# A helical minibinder against a peptidase M15A domain

The target was a peptidase M15A C-terminal domain-containing protein from Prevotellaceae, possibly a single domain of it: MEQILQLNSETHLSSHFVLGEFTRSKYPEVYNIPSHQAIAHLKNLCRWLEVLRERAAQPIVINSGYRSPQLNKRVGGAPTSNHLTGCAADIRTSGMEQAITYAAILLAYARESQQEFDELLIEKNRYGAVWLHFAVRPSTPSASPGNASPSTPSPSSKNRHKVAFIQA

The starting design was a 73-residue minibinder: MSRRLREAFDDYMLEYFMYLVEYDLSPSDPDEFLRNFVEENPELGITEEDLEEMKRDAARFFKELTKAFPPPQ

Folding the sequences together gives this model.
């Protein structure tokens, strides 16, 4: 039985993913504890990652997950990064073939499950390392007591996810 | 496989993937895909060992691409 007092690096977000895989960083002096809302987004992200893990038939290694504002600034992340809300993970790959294979798996899952995501980016740095950045859409904040704002409708043309290649 | 060959093949796979994404097209034949790459890059010195490695990569690649971009019904 999981209890709320189990919120630590070993807390399961899903069958094969624990919180610490998404919060660890090279900067242990930098505060990096997600809010409960960010944890909810990470749990949603992990549902996609479980499908990826199963279909790729191998462990999925997270290079970067949740980033606090302080950590995001330290690593030079964009001010609008999906990492800031727990919506994104940078997934380690062995190279371009694996990155594209992972991307195809997530696209297939999105199509067959009729679910939307926000970003699917194949990224390559100047040293030749390739990874996959995957981001889910944040939930609308509807838990406000006593007052729910109308959901922001997405126009049909804005319902499409971003799939791109990013090279530094 | 050499660095130059790996980079060229990676670019080829990426361009093909992005093409399918842009036009929502189903992938074709992995053997034709590989043959076209070899014919377009004779200067890369592709060995039989390289080709076997590329065949394995292409098999995994096309398996997943077909799921992501299924043929029209």
């Amino acid at each position: 039985m999981e209890q709320i007092l189990q919120l630590n690096s070993e807390t399961h977000l899903s069958s094969h993913f624990v919180l610490g895989e998404f919060t660890r960083s090279k900067y242990p002096e930098v505060y990096n504890i997600p809010s409960h809302q960010a944890i909810a987004h990470l749990k949603n992200l992990c549902r996609w990652l479980e499908v990826l893990r199963e279909r790729a038939a191998q462990p999925i290694v997270i290079n970067s997950g949740y980033r606090s504002p302080q950590l995001n600034k330290r690593v030079g992340g964009a001010p609008t990064s999906n990492h800031l809300t727990g919506c994104a993970a940078d997934i380690r790959t062995s190279g371009m073939e694996q990155a594209i294979t992972y991307a195809a798996i997530l696209l297939a899952y999105a199509r067959e499950s009729q679910q939307e995501f926000d970003e699917l980016l194949i990224e390559k740095n100047r040293y030749g390392a390739v990874w996959l950045h995957f981001a889910v859409r944040p939930s609308t904040p509807s838990a406000s007591p006593g007052n729910a704002s109308p959901s922001t409708p997405s126009p049909s043309s804005k319902n499409r996810h971003k799939v791109a290649f990013i090279q530094a | 496989m050499s660095r130059r060959l790996r980079e060229a093949f990676d670019d080829y796979m990426l361009e093909y993937f992005m093409y399918l994404v842009e036009y929502d097209l189903s992938p074709s034949d992995p053997d034709e895909f590989l043959r076209n790459f070899v014919e377009e890059n004779p200067e890369l010195g592709i060995t039989e060992e390289d080709l076997e490695e590329m065949k394995r990569d292409a098999a995994r690649f096309f398996k997943e691409l077909t799921k992501a971009f299924p043929p029209p019904q």

The site combined a helical face of the target, running from M96 and E97 past I100, A104 and L107 to R111, with strand residues including I122, V163, A164 and F165. The binder's helix 1 laid L14, F17, M18 and V21 on this largely nonpolar surface. Helix 3 and the following loop ran along the helical face, and the binder's R60 and D24 formed salt bridges with the target's E97 and R111, respectively.

All structures and binding outcomes here were computed, and none was measured in an assay. Each mutant was made from, and compared with, the best design so far, called the incumbent.

## The M96 and R111 ends of the site

Checked in silico, L14V looked like an upgrade and became the incumbent. Valine kept leucine's contacts with the target's M96 and F165, while the binder's M13 gained M96 and R60 settled against E97. The shorter side chain may have let its neighbors seat more closely.

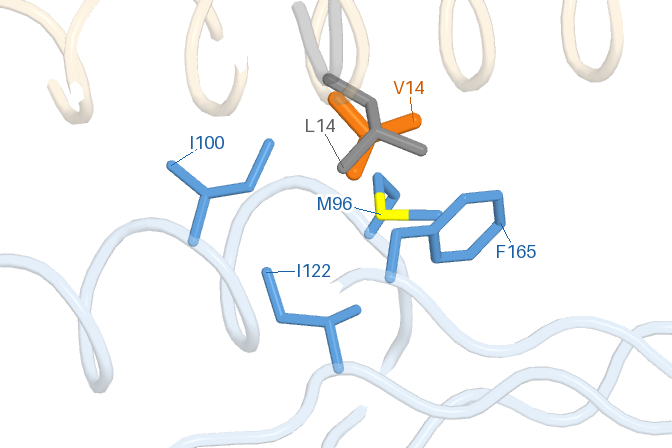
L14V beside the target's M96, I100, I122 and F165, with the old side chain gray, the new one orange and target residues blue. These views use one predicted model apiece and draw its polar contacts as dashes; the description keeps to bonds found in a majority of the models.

Against the target, the M13V/R60H/P70W mutant was predicted to perform far worse than the incumbent. No reliable bound arrangement emerged. M13 had lain against the target's M96 and E97, R60 had paired with E97, and P70 had grazed R111. With both ends of the interface altered, no single change could be blamed.

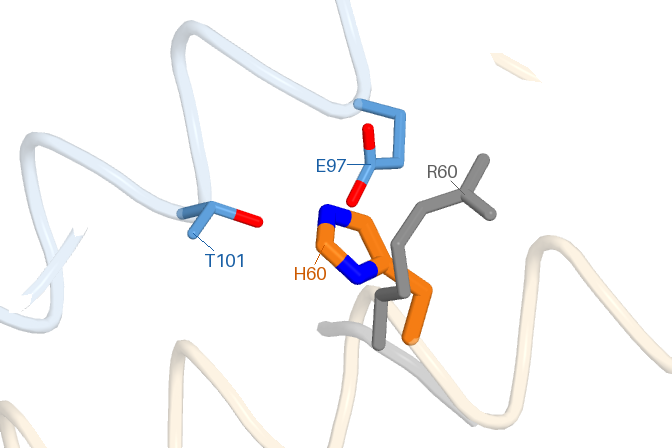
R60H near the target's E97 and T101, with the mutant overlaid on the earlier design's pose.

The binder bearing F69V was expected to stick far less well than the incumbent. In the loop after helix 3, phenylalanine had brushed the target's L107, whereas valine only brushed R111. Helix 1 contacts also changed, with M13 leaving M96 and E97, and F17 leaving I122. The ring may have supported the binding geometry more than its light contact suggested.

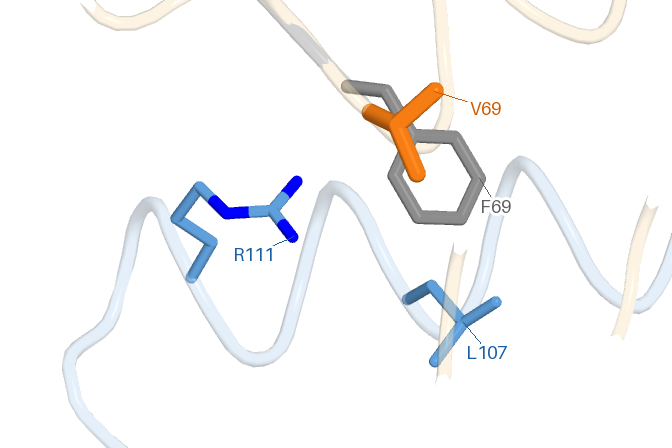
F69V with the target's L107 and R111.

In silico, D10E looked like a large downgrade. This helix 1 residue kept its charge and its contact with the target's M96, but M13 lost M96 and E97, and D57 lost E97. The extra methylene may have crowded this end of the interface.

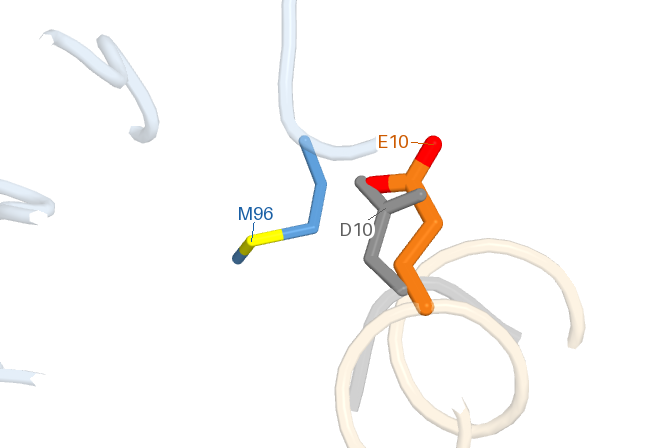
D10E beside the target's M96.

## Helix 3 and the target's helical face

The F61H mutant was predicted to perform far worse than the incumbent. Histidine retained phenylalanine's contact with the target's I100 and added E97, while M13 and D57 again lost their contacts. A smaller, more polar ring was plausibly a poorer cover for isoleucine in these surroundings.

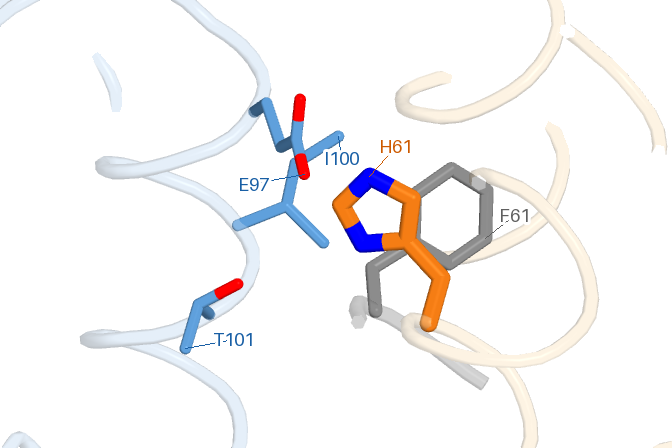
F61H among the target's E97, I100 and T101.

With E64G, the binder was expected to stick less well than the incumbent. Glutamate had rested against the target's T101 and I105; glycine scarcely reached T101. On helix 1, F17 lost L107 and I122, and M18 lost A164. Removing the side chain probably cost packing, and glycine also tends to destabilize helices.

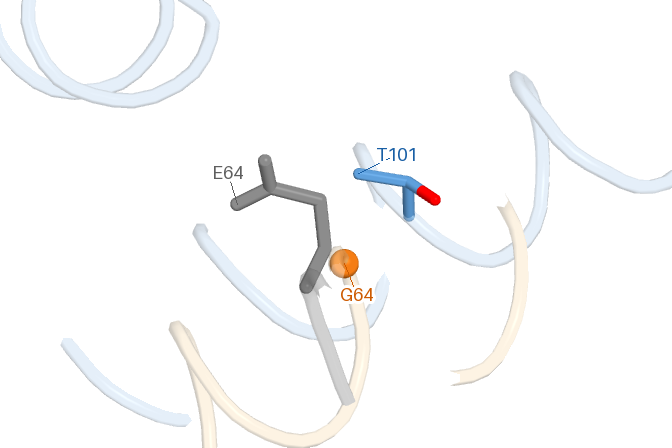
E64G near the target's T101, with the old binder overlaid on the new pose.

Checked computationally, E22D/D57A/F69Y looked like a wash and was not retained. Tyrosine spread across the target's A104, L107, A108 and R111, far beyond phenylalanine's reach. However, A57 gave up the contact with E97, and R60 lost its salt bridge there. Position 22 made no lasting target contact in either form. Gains and losses may have canceled.

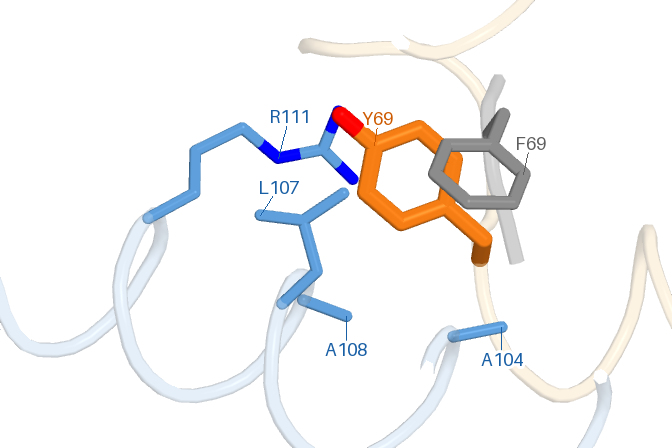
F69Y with the target's A104, L107, A108 and R111, the old binder overlaid on the new pose.

Against the target, F17M/D57N/F69E was modelled as performing worse than the incumbent. Methionine kept the target's I100, A103 and L107 but traded I122 for A104, and neither N57 nor E69 held a contact. The binder shifted, bringing D10, M13 and V14 onto I100 as the latter two left M96. Losing two aromatic rings was a plausible cause, though the changes were not separated.

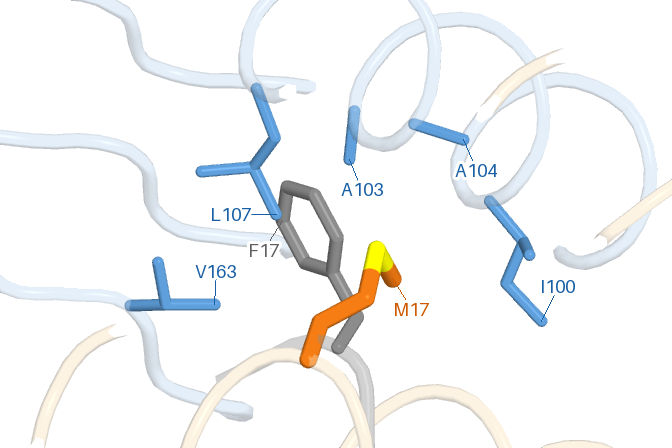
F17M among the target's I100, A103, A104, L107 and V163, with the old binder overlaid on the new pose.

The binder bearing F61H/E64Q/A68I was predicted to stick about as well as the incumbent, which stayed in place. H61 moved from the target's I100 to E97, and Q64 only skimmed E97 and T101. I68 met A104 and I105, where alanine had met A104 and A108 and made a backbone hydrogen bond to R111. Since F61H alone had fared badly, the other changes apparently compensated, perhaps through isoleucine's larger nonpolar surface. M13 lost M96 and E97 here too, so that loss was not always costly.

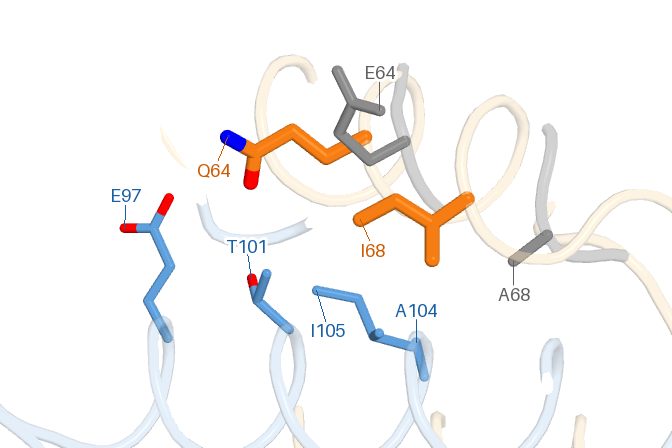
A68I and E64Q with the target's E97, T101, A104 and I105, the old binder overlaid on the new pose.

## The strand edge and the periphery

Evaluated in silico, V21L looked like a large downgrade. Both side chains touched the target's V163 from helix 1, but with leucine D24 lost its salt bridge to R111 and M13 lost M96. The longer side chain may have wedged the helix out of position.

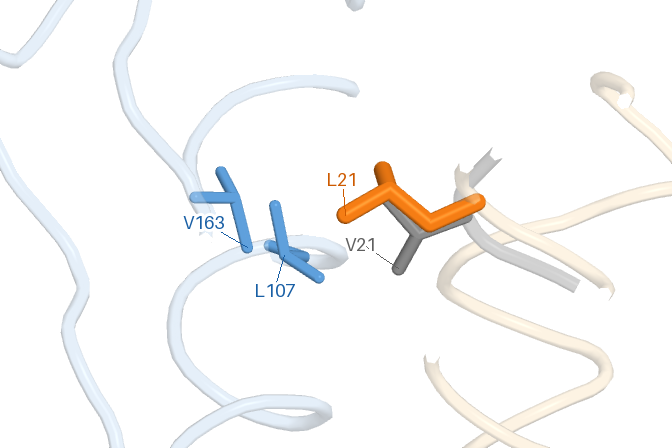
V21L beside the target's L107 and V163.

The R60L mutant was predicted to perform far worse than the incumbent. It could not be placed on the target with confidence. Leucine could not reproduce arginine's pairing with the target's E97, and removing a positive charge near the binder's acidic D57 and E64 may have worsened repulsion. The salt bridge alone was an incomplete explanation, since E22D/D57A/F69Y had lost it without a net penalty.

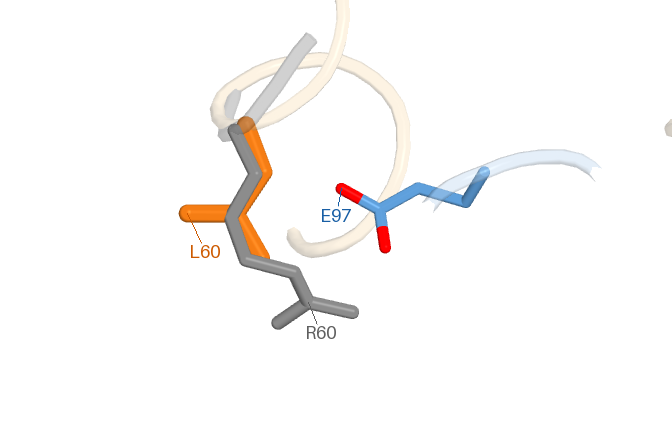
R60L near the target's E97, with the mutant overlaid on the earlier design's pose.

The binder carrying L44Y was expected to stick as well as the incumbent, and the change was not kept. Neither residue at this loop position made lasting contact with the target. Contacts elsewhere were exchanged, with F17 and F69 gaining the target's A104 as A68 lost it.

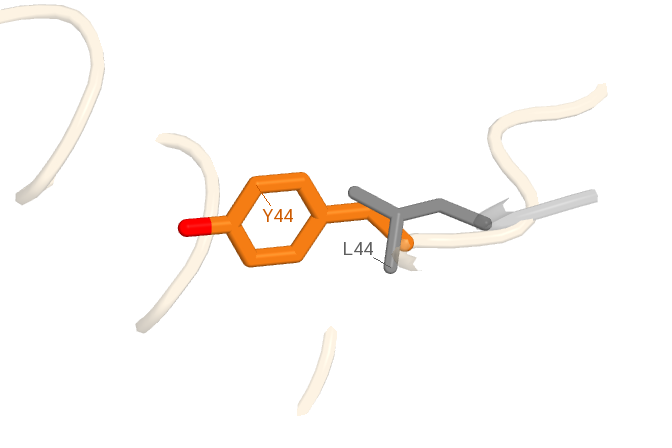
L44Y, with the old binder overlaid on the new pose and no target residue near enough to draw.

Checked in silico, M18Q looked like a large step down. Methionine had covered the target's V163, A164 and F165; glutamine replaced that packing with a hydrogen bond to the V163 backbone. V14 also lost F165, and F17 lost L107 and I122. The polar bond apparently did not repay the lost hydrophobic burial.

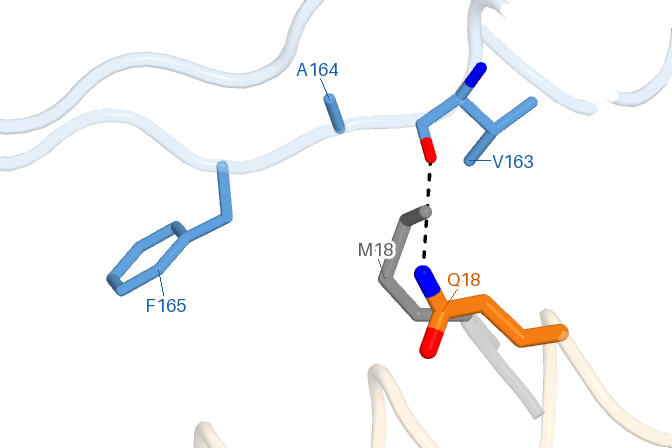
M18Q against the target's V163, A164 and F165.

Against the target, M18L was predicted to perform on par with the incumbent, so methionine remained. Leucine covered the target's V163 and A164, though not F165. Together with the glutamine result, this suggested that nonpolar character mattered more here than exact shape.

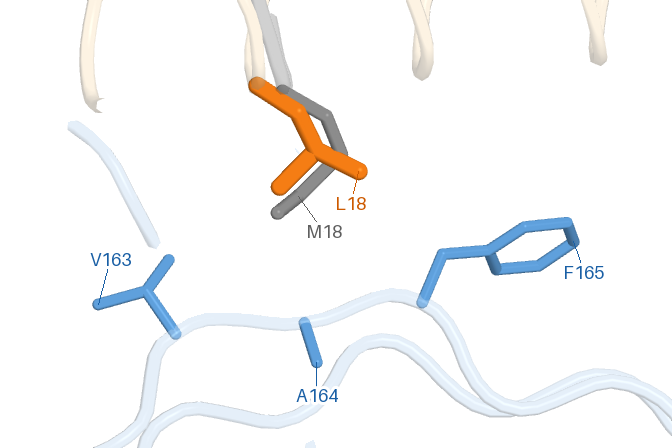
M18L against the target's V163, A164 and F165.

## The loop after helix 3 and the I100 patch

The binder bearing F9Y/E22D/F69Y was predicted to stick better than the incumbent and replaced it. Y69 lay across the target's A104, L107 and A108, D22 grazed R160, and position 9 still had no lasting target contact. F17 gained A104, and V21 gained L107 and R160, although the D24 salt bridge and the A68 hydrogen bond to R111 disappeared. Tyrosine's broad coverage was an attractive explanation, but it was never tested alone, and the same E22D and F69Y had only broken even alongside D57A.

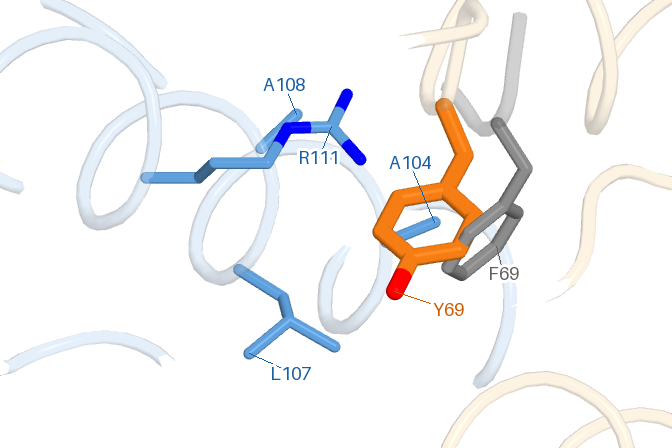
F69Y with the target's A104, L107, A108 and R111, the old binder overlaid on the new pose.

In silico, A68F/Y69R/P71E looked like a downgrade from this new incumbent. F68 added the target's T101 to its A104 and I105 contacts, but R69 gave up tyrosine's nonpolar patch and put a positive charge near the target's R111. E71 lost proline's light touch on R111, and P70 and P72 also let go of it. Lost packing and repulsion plausibly outweighed the restored D24 salt bridge.

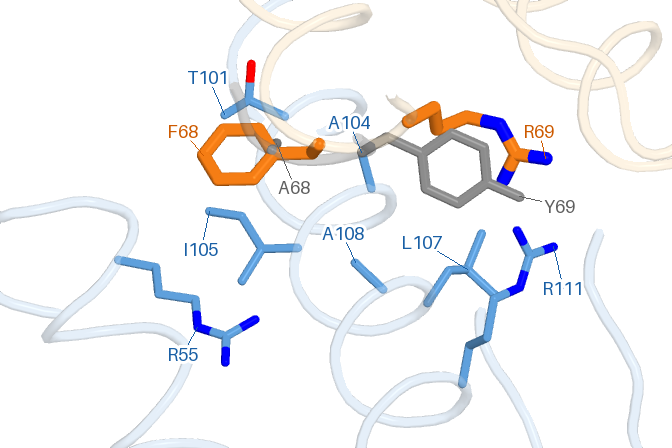
A68F and Y69R with the target's R55, T101, A104, I105, L107, A108 and R111.

The F17Q mutant was predicted to perform far worse than the incumbent. No dependable complex was obtained. Phenylalanine had bridged the target's helical I100, A103 and A104 and its strand residue I122, and a polar amide was probably unable to anchor the binder in that hydrophobic center.

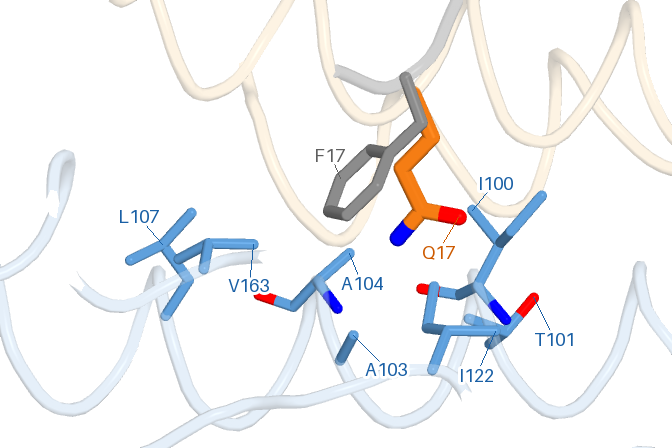
F17Q among the target's I100, T101, A103, A104, L107, I122 and V163, with the mutant overlaid on the earlier design's pose.

With F61M, the binder was expected to stick less well than the incumbent. Methionine kept the target's E97 and I100 and added T101, but D11 lost a salt bridge to the target's K124, and M13 left M96 and E97 for I100. A flexible chain may have braced the neighboring helix less well than the ring.

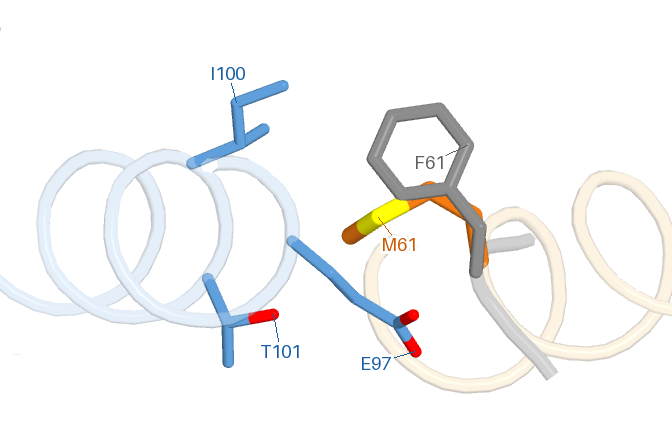
F61M among the target's E97, I100 and T101.

## The interface as a whole

The best design carried F9Y/L14V/E22D/F69Y. It was predicted to bind far better than the start, with a confidently modelled interface.

Its sequence was: MSRRLREAYDDYMVEYFMYLVDYDLSPSDPDEFLRNFVEENPELGITEEDLEEMKRDAARFFKELTKAYPPPQ

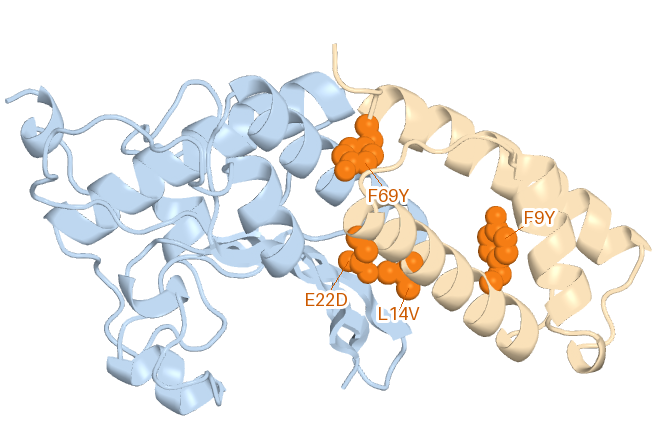
The final complex, with the target pale blue, the binder pale orange and side chains differing from the start as orange spheres.

The predictions favored a closely fitted hydrophobic stripe on binder helix 1. Its center was F17, over the target's I100, A103, A104 and I122. Valine was preferred to leucine both at 14, against M96 and F165, and at 21, against V163. Methionine or leucine suited position 18 along the target's strand.

Beside that stripe, the models favored phenylalanine at binder position 61, over the target's I100, and an aromatic residue at 69, with tyrosine covering A104, L107 and A108 in the best design. At the rim they favored arginine at 60, facing the target's E97, and the short aspartate at 10.

The changes to avoid, by these predictions, were glutamine at 17 or 18, extra length at 10 or 21, glycine at 64, leucine at 60, and valine at 69. Histidine or methionine at 61 was unfavorable as a lone change. Charged residues at 69 also appeared unsuitable, although they were tried only in combination with other changes.